Swaps in a nanobody directed at a Nocardia DUF4254 protein

The target is a DUF4254 domain-containing protein from Nocardia, possibly a single domain of it.

Target sequence: MEQCVSHYPATRSGSLPDCYAVLAAFRADDSDRQVVHYVLRCARVLARLHRIRLVRAESDRVDERRTELVDAVDHWIRTHVPAPPRACAPDIRPGVAVDQLAAAYVHAESVLNAEHTRDELHHAWSRVGYLAAQWSDLVTAVVQGQPAPPRTV

Starting nanobody: QVQLQQSGGGLVQAGGSLRLSCAASGRTPNYDLMGWFRQAPGKEREFVGGIDLISGSTTYADSVRGRFTISRDDAKATVYLQMNSLKPEDTAVYYCATGDLSALLDDISDYDIWGQGTQVTVSS

Structure prediction before any mutation:
Amino acid sequence: MEQCVSHYPATRSGSLPDCYAVLAAFRADDSDRQVVHYVLRCARVLARLHRIRLVRAESDRVDERRTELVDAVDHWIRTHVPAPPRACAPDIRPGVAVDQLAAAYVHAESVLNAEHTRDELHHAWSRVGYLAAQWSDLVTAVVQGQPAPPRTV
Amino acid sequence: QVQLQQSGGGLVQAGGSLRLSCAASGRTPNYDLMGWFRQAPGKEREFVGGIDLISGSTTYADSVRGRFTISRDDAKATVYLQMNSLKPEDTAVYYCATGDLSALLDDISDYDIWGQGTQVTVSS
Repeated sequence: MEQCVSHYPATRSGSLPDCYAVLAAFRADDSDRQVVHYVLRCARVLARLHRIRLVRAESDRVDERRTELVDAVDHWIRTHVPAPPRACAPDIRPGVAVDQLAAAYVHAESVLNAEHTRDELHHAWSRVGYLAAQWSDLVTAVVQGQPAPPRTV
Repeated sequence: QVQLQQSGGGLVQAGGSLRLSCAASGRTPNYDLMGWFRQAPGKEREFVGGIDLISGSTTYADSVRGRFTISRDDAKATVYLQMNSLKPEDTAVYYCATGDLSALLDDISDYDIWGQGTQVTVSS
């Protein structure tokens, strides 16, 4: 399996959620609790675990559960998302990507809700933006694979 | 709406074993989580054990760890609680419950739909 191209155009995916759906799943006050996609359900729980971790910095239970959910996301994708015609391995495991994005989101949320400087807030949300773009690139690679080579005339 | 039908309780001598069953029927769109809880007379309902039905991950209360095991039969939409080395302090009404995916599996607020309960009595 070839390494994925790191710069793909943005694409739509019906088999994996886009970064906006993932970010929405992290919100603590989402009154619409009926989230149907398994990756989004895992994302919501990962954000809850990161919030718990903010209060209990040494919780082995929290970290073990995070690892289980990371592995569950990867397993779900391997079994439910059809391999594209020109499959490629993404640079980062999908479960790790969701977990990193959840951590960054929860951190930025905590910065926003506390005393902060403009630079602290900007840095926290810039990291969220970077990791959201990483998720979007990963979805493209997993769902669509590598683009076909240019045809020769 | 999903309904949970429990079976398998009863009277058993200390050191004995029982297996509880919890079968889901009806509409079960978010059957991600199954938990077992118990309530002794005059006490709060307490967590016994839970399973993430998608990942297969389980967790157990310290008081039952190593003695109780959760298993499942996906074809029958049924989850089991195997209870070994039973003690008189295990005497309680046992409830199964289902809900959406849970952070730590033991958060009772993540369980929306509950079975009717079954009595387990462990005699000395």

The site is mostly helical and rich in arginine, with target R41, R44, R48, R61 and R65 among the more hydrophobic Y38, V45, L49, I52, V62 and L69. Target loop residues S31 to V35 also contribute. Numbering is sequential along each chain, not by an antibody scheme. All structures and binding effects here are computed, not measured.

The starting nanobody is the first running best. Its D32 (CDR1), D52 (CDR2), D100 and D106 (both CDR3) form salt bridges with target arginines. Every swap is in the binder.

Trial 1 makes D32Y, S55Y and D106T, and predicted binding is much weaker. The acids that paired with target R41 and R61 are gone, and a bulky ring replaces a lightly engaged CDR2 serine. The variant cannot be placed reliably, so lost charge pairing is only a likely cause.

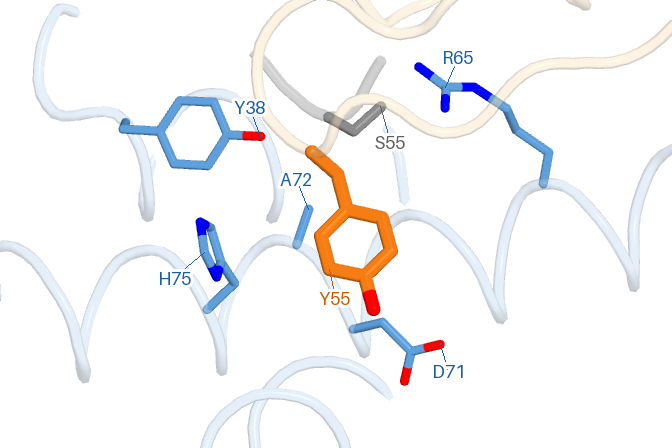
S55Y near target Y38, R65 and A72, with the old side chain gray, the new one orange and target residues blue. Dashes in these pictures mark polar contacts in a single prediction; the discussion ignores those that don't recur across predictions.

In trial 2, D32F, D100A and L105S give a far poorer predicted binder. Phenylalanine and alanine cannot replace the salt bridges to target R41 and R44, while binder L105 only grazed target R65. No dependable pose emerges, perhaps again for want of negative charge.

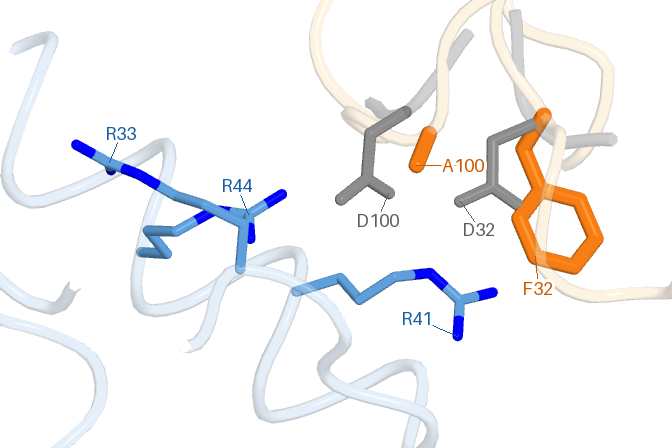
D32F and D100A laid onto the earlier pose, with target R33, R41 and R44.

Trial 3, P29V with S102V, is predicted to be deleterious. Position 29 in CDR1 has no lasting contact either way, and position 102 in CDR3 keeps its backbone hydrogen bond to target R65. The contacts do not explain the decline.

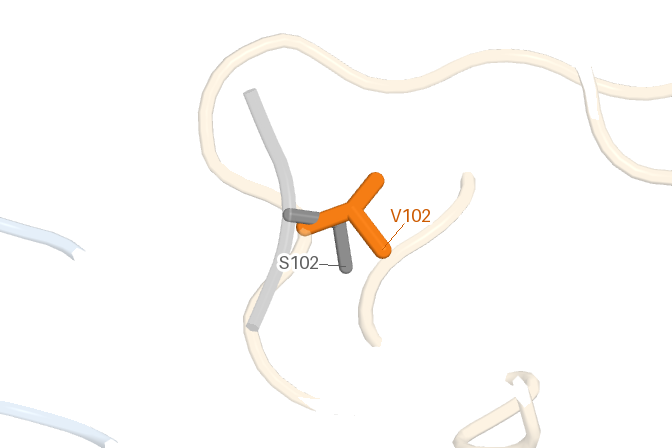
S102V, with no target residue near enough to draw.

With S102K and L104T in trial 4, the nanobody is much less likely to bind, by the model. Binder L104 lay against target L49, I52, R61 and V62, and the variant has no reliable placement. Threonine may be too small and polar for that patch, and lysine may be repelled by the arginines.

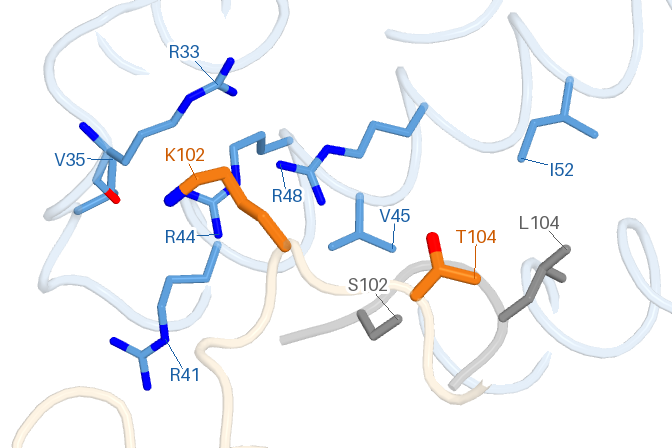
L104T and S102K laid onto the earlier pose, with target residues including V45, R48 and I52.

Trial 5 combines D32L, D52R and D110V, and predicted binding is far weaker. The acids bridging to target R41 and R65 go, as does one brushing R48. The new pose is uncertain, but reversing a charge beside R65 plausibly turns attraction into repulsion.

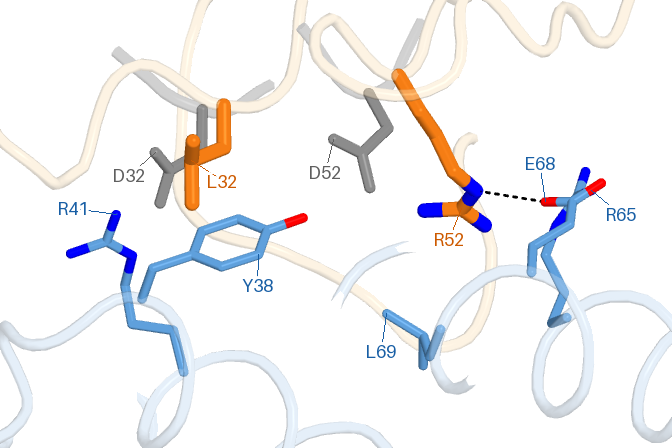
D52R and D32L with target R41, R65 and E68.

Trial 6 pairs S55V with S102V, and predicted binding is stronger. Where serine made only glancing contacts, binder V55 rests against target E68. The pose shifts: the backbone hydrogen bond of binder position 102 moves from target R65 to R48, and binder L33 and A103 gain contact with target V45 and R48, respectively. Added nonpolar surface at 55 may help, though neither swap is tested alone. Both enter the running best.

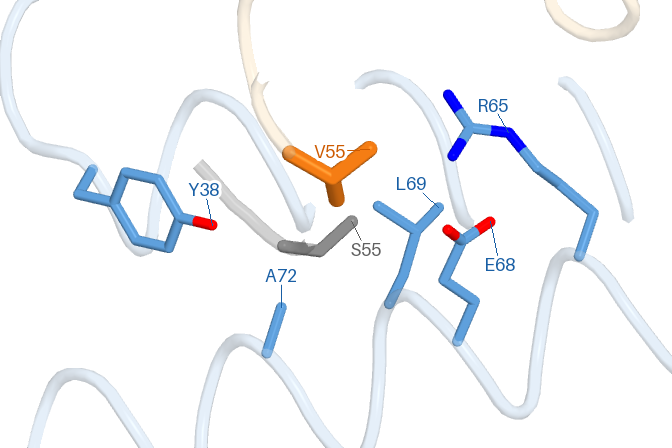
S55V with target Y38, E68, L69 and A72.

Trial 7, with I54L, L104F and D110E, is predicted to be neutral. In a shifted pose, CDR2 position 54 keeps target Y38 but trades R41 and V45 for C42 and L69. Binder F104 extends beyond target L49 and R65 to I52, R61 and V62, and binder E110 forms a salt bridge with target R48. Binder D100 and V102 lose their backbone hydrogen bonds to that arginine, possibly offsetting the gains. The swaps are not kept.

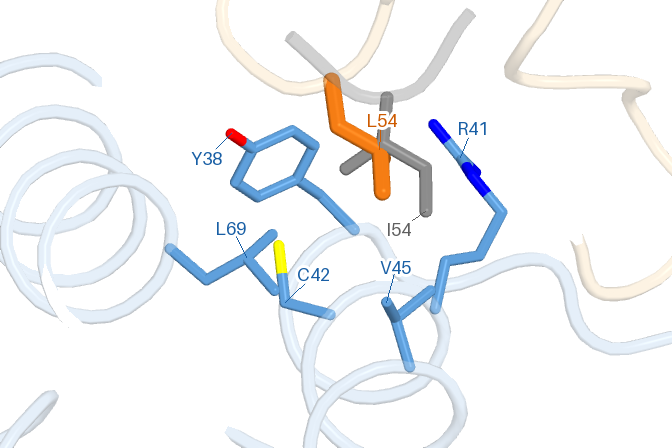
I54L with target Y38, C42 and L69.

L101D and L104F, in trial 8, make a poorer predicted binder. The ring adds contact with target R61 and V62, but the new CDR3 aspartate only skims target R48, as leucine did, and binder L33 leaves target V45. An acid without a salt bridge may cost more than the ring returns.

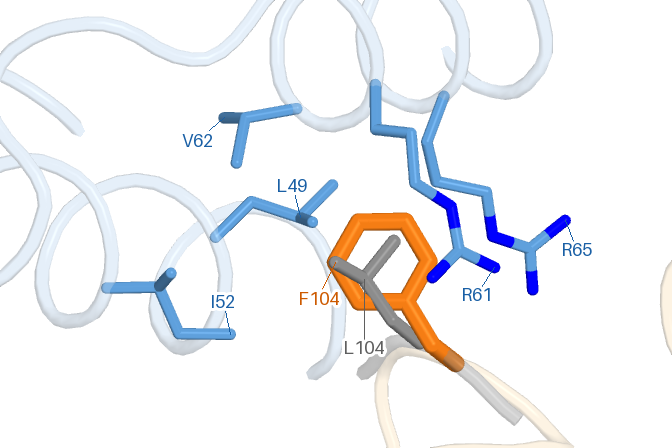
L104F among target L49, I52, R61, V62 and R65.

Trial 9 brings N30P, L33N and A103K, and is predicted to be strongly deleterious. Both CDR1 positions end up without stable contacts, 33 giving up target V45. Binder A103 sat against target R48 and L49 with a backbone hydrogen bond to R65, whereas lysine reaches only target I52. A long cation probably fits badly here, and binder L104 also loses target L49.

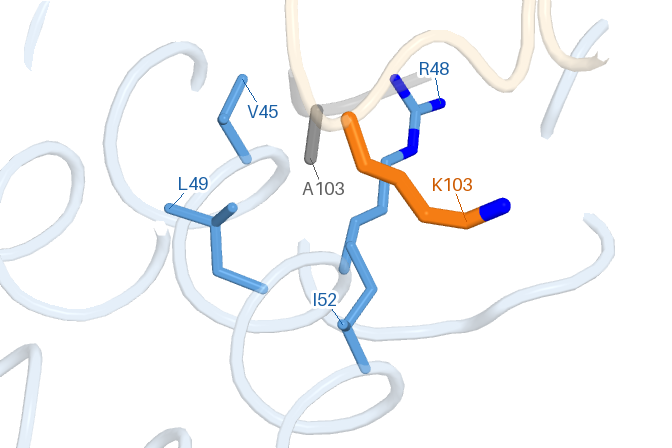
A103K with target V45, R48, L49 and I52.

After P29S, N30E and L101P in trial 10, predicted binding is weaker. The CDR1 positions stay peripheral. Proline sits more closely against target V45 and R48, but its neighbours D100 and V102 lose their backbone hydrogen bonds to target R48, suggesting that its rigidity reshapes the loop.

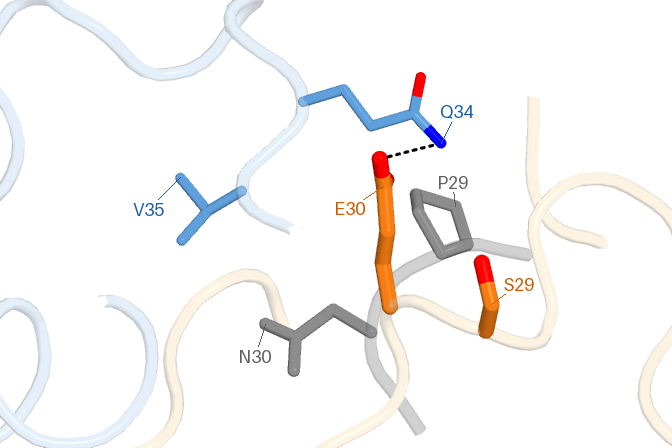
P29S and N30E with target Q34 and V35, the old binder laid onto the new pose.

Trial 11 joins L101D to A103V, and the result is less likely to bind, by the model. The aspartate finds no lasting partner. Valine keeps target L49 and adds I52, but lacks alanine's contact with R48 and backbone bond to R65. Binder L104 loses target L49 too, so CDR3 seems less well seated.

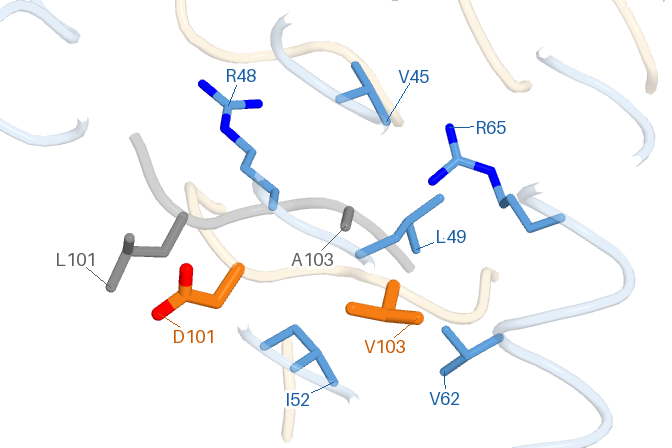
A103V and L101D with target R48, L49, I52 and R65.

In trial 12, I54L, A103V and L104F yield a better predicted binder. Position 54 holds target Y38 while exchanging R41 and V45 for L69. Valine this time preserves alanine's contacts, including the backbone bond to target R65, and phenylalanine adds target R61 and V62. Binder P29 and L101 settle against target Q34 and R48, respectively. Fuller packing appears to outweigh the lost contacts of binder L33 and V102, and all three swaps join the running best.

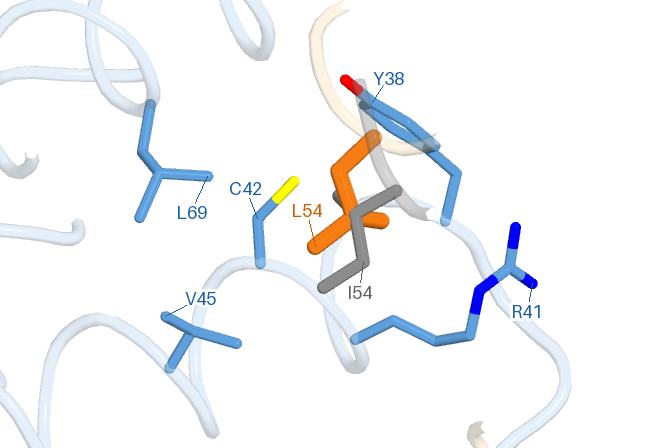
I54L beside target Y38, R41, V45 and L69.

Trial 13 applies Y31R, L101D and D110E, and predicted binding is weaker. Binder D101 and E110 gain salt bridges to target R44 and R48, respectively, while CDR1 position 31 stays unengaged. However, binder P29 loses target Q34 and binder L54 slides from target L69 to R41 and C42. The new ion pairs may not repay the cost of shedding water.

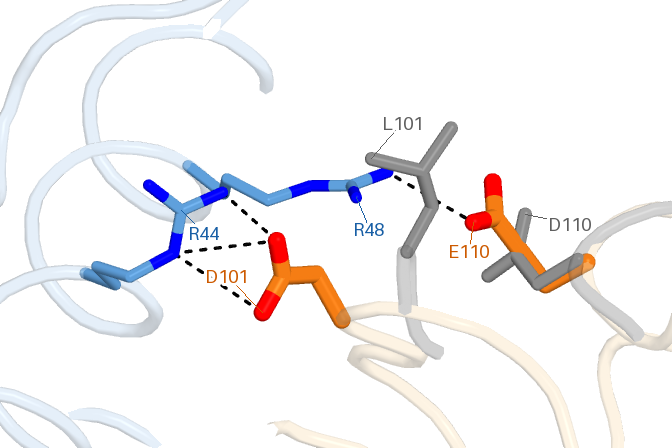
L101D and D110E with target R44 and R48.

The swaps of trial 14, L33P, L101G and V102K, are together predicted to be deleterious. Glycine replaces leucine's packing against target R48 with a backbone hydrogen bond, and proline loses a faint contact with target R65. Lysine, unlike the unengaged valine, brushes both arginines, where like charge probably hurts.

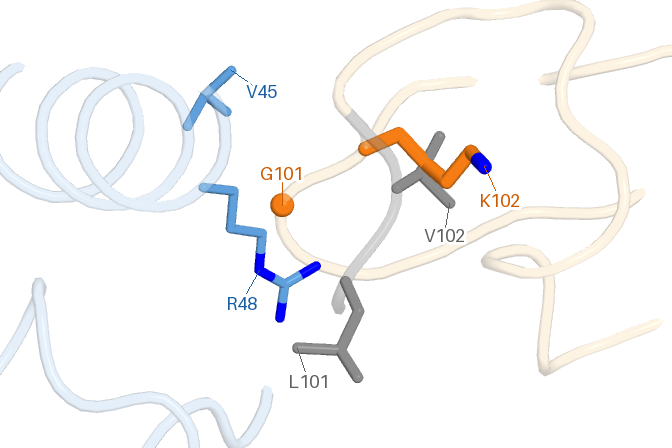
L101G and V102K with target V45 and R48, the old binder laid onto the new pose.

Trial 15 makes D100E and D110E, giving a poorer predicted binder. Binder E100 keeps the backbone bond to target R48 and adds a salt bridge to target R33, while position 110 remains out of steady contact. These contacts leave the result unexplained.

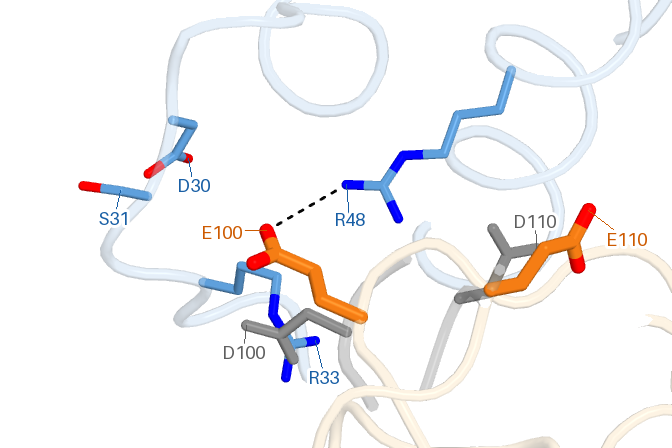
D100E and D110E with target R33 and R48.

The best design overall comes from trial 12 and carries I54L, S55V, S102V, A103V and L104F. Its predicted binding is much stronger than that of the start, with moderate confidence in the modelled interface.

Final nanobody: QVQLQQSGGGLVQAGGSLRLSCAASGRTPNYDLMGWFRQAPGKEREFVGGIDLLVGSTTYADSVRGRFTISRDDAKATVYLQMNSLKPEDTAVYYCATGDLVVFLDDISDYDIWGQGTQVTVSS

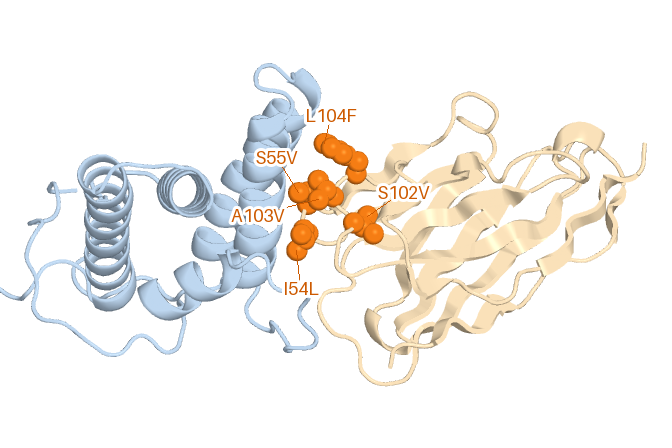
The final complex, with the target pale blue, the binder pale orange and side chains that differ from the start as orange spheres.

Against this target, the predictions favor hydrophobic packing supported by acids. Binder D32, D52 and D106 pair with target R41, R65 and R61, respectively, although D52 also lies near the like charge of target E68. In CDR2, aliphatic L54 meets target Y38 and L69, and V55 meets target E68. In CDR3, compact V103 and aromatic F104 cover the patch around target L49, while L101 and the backbone of D100 engage target R48.

Because swaps always come in groups, the cautions are inferences. The predictions disfavor removing the paired acids, adding positive charge at binder positions 52, 102 or 103, putting a small polar residue at 104, and replacing L101 with aspartate, proline or glycine. Extra salt bridges do not by themselves ensure stronger predicted binding. Both improvements add nonpolar bulk while leaving the existing acids in place.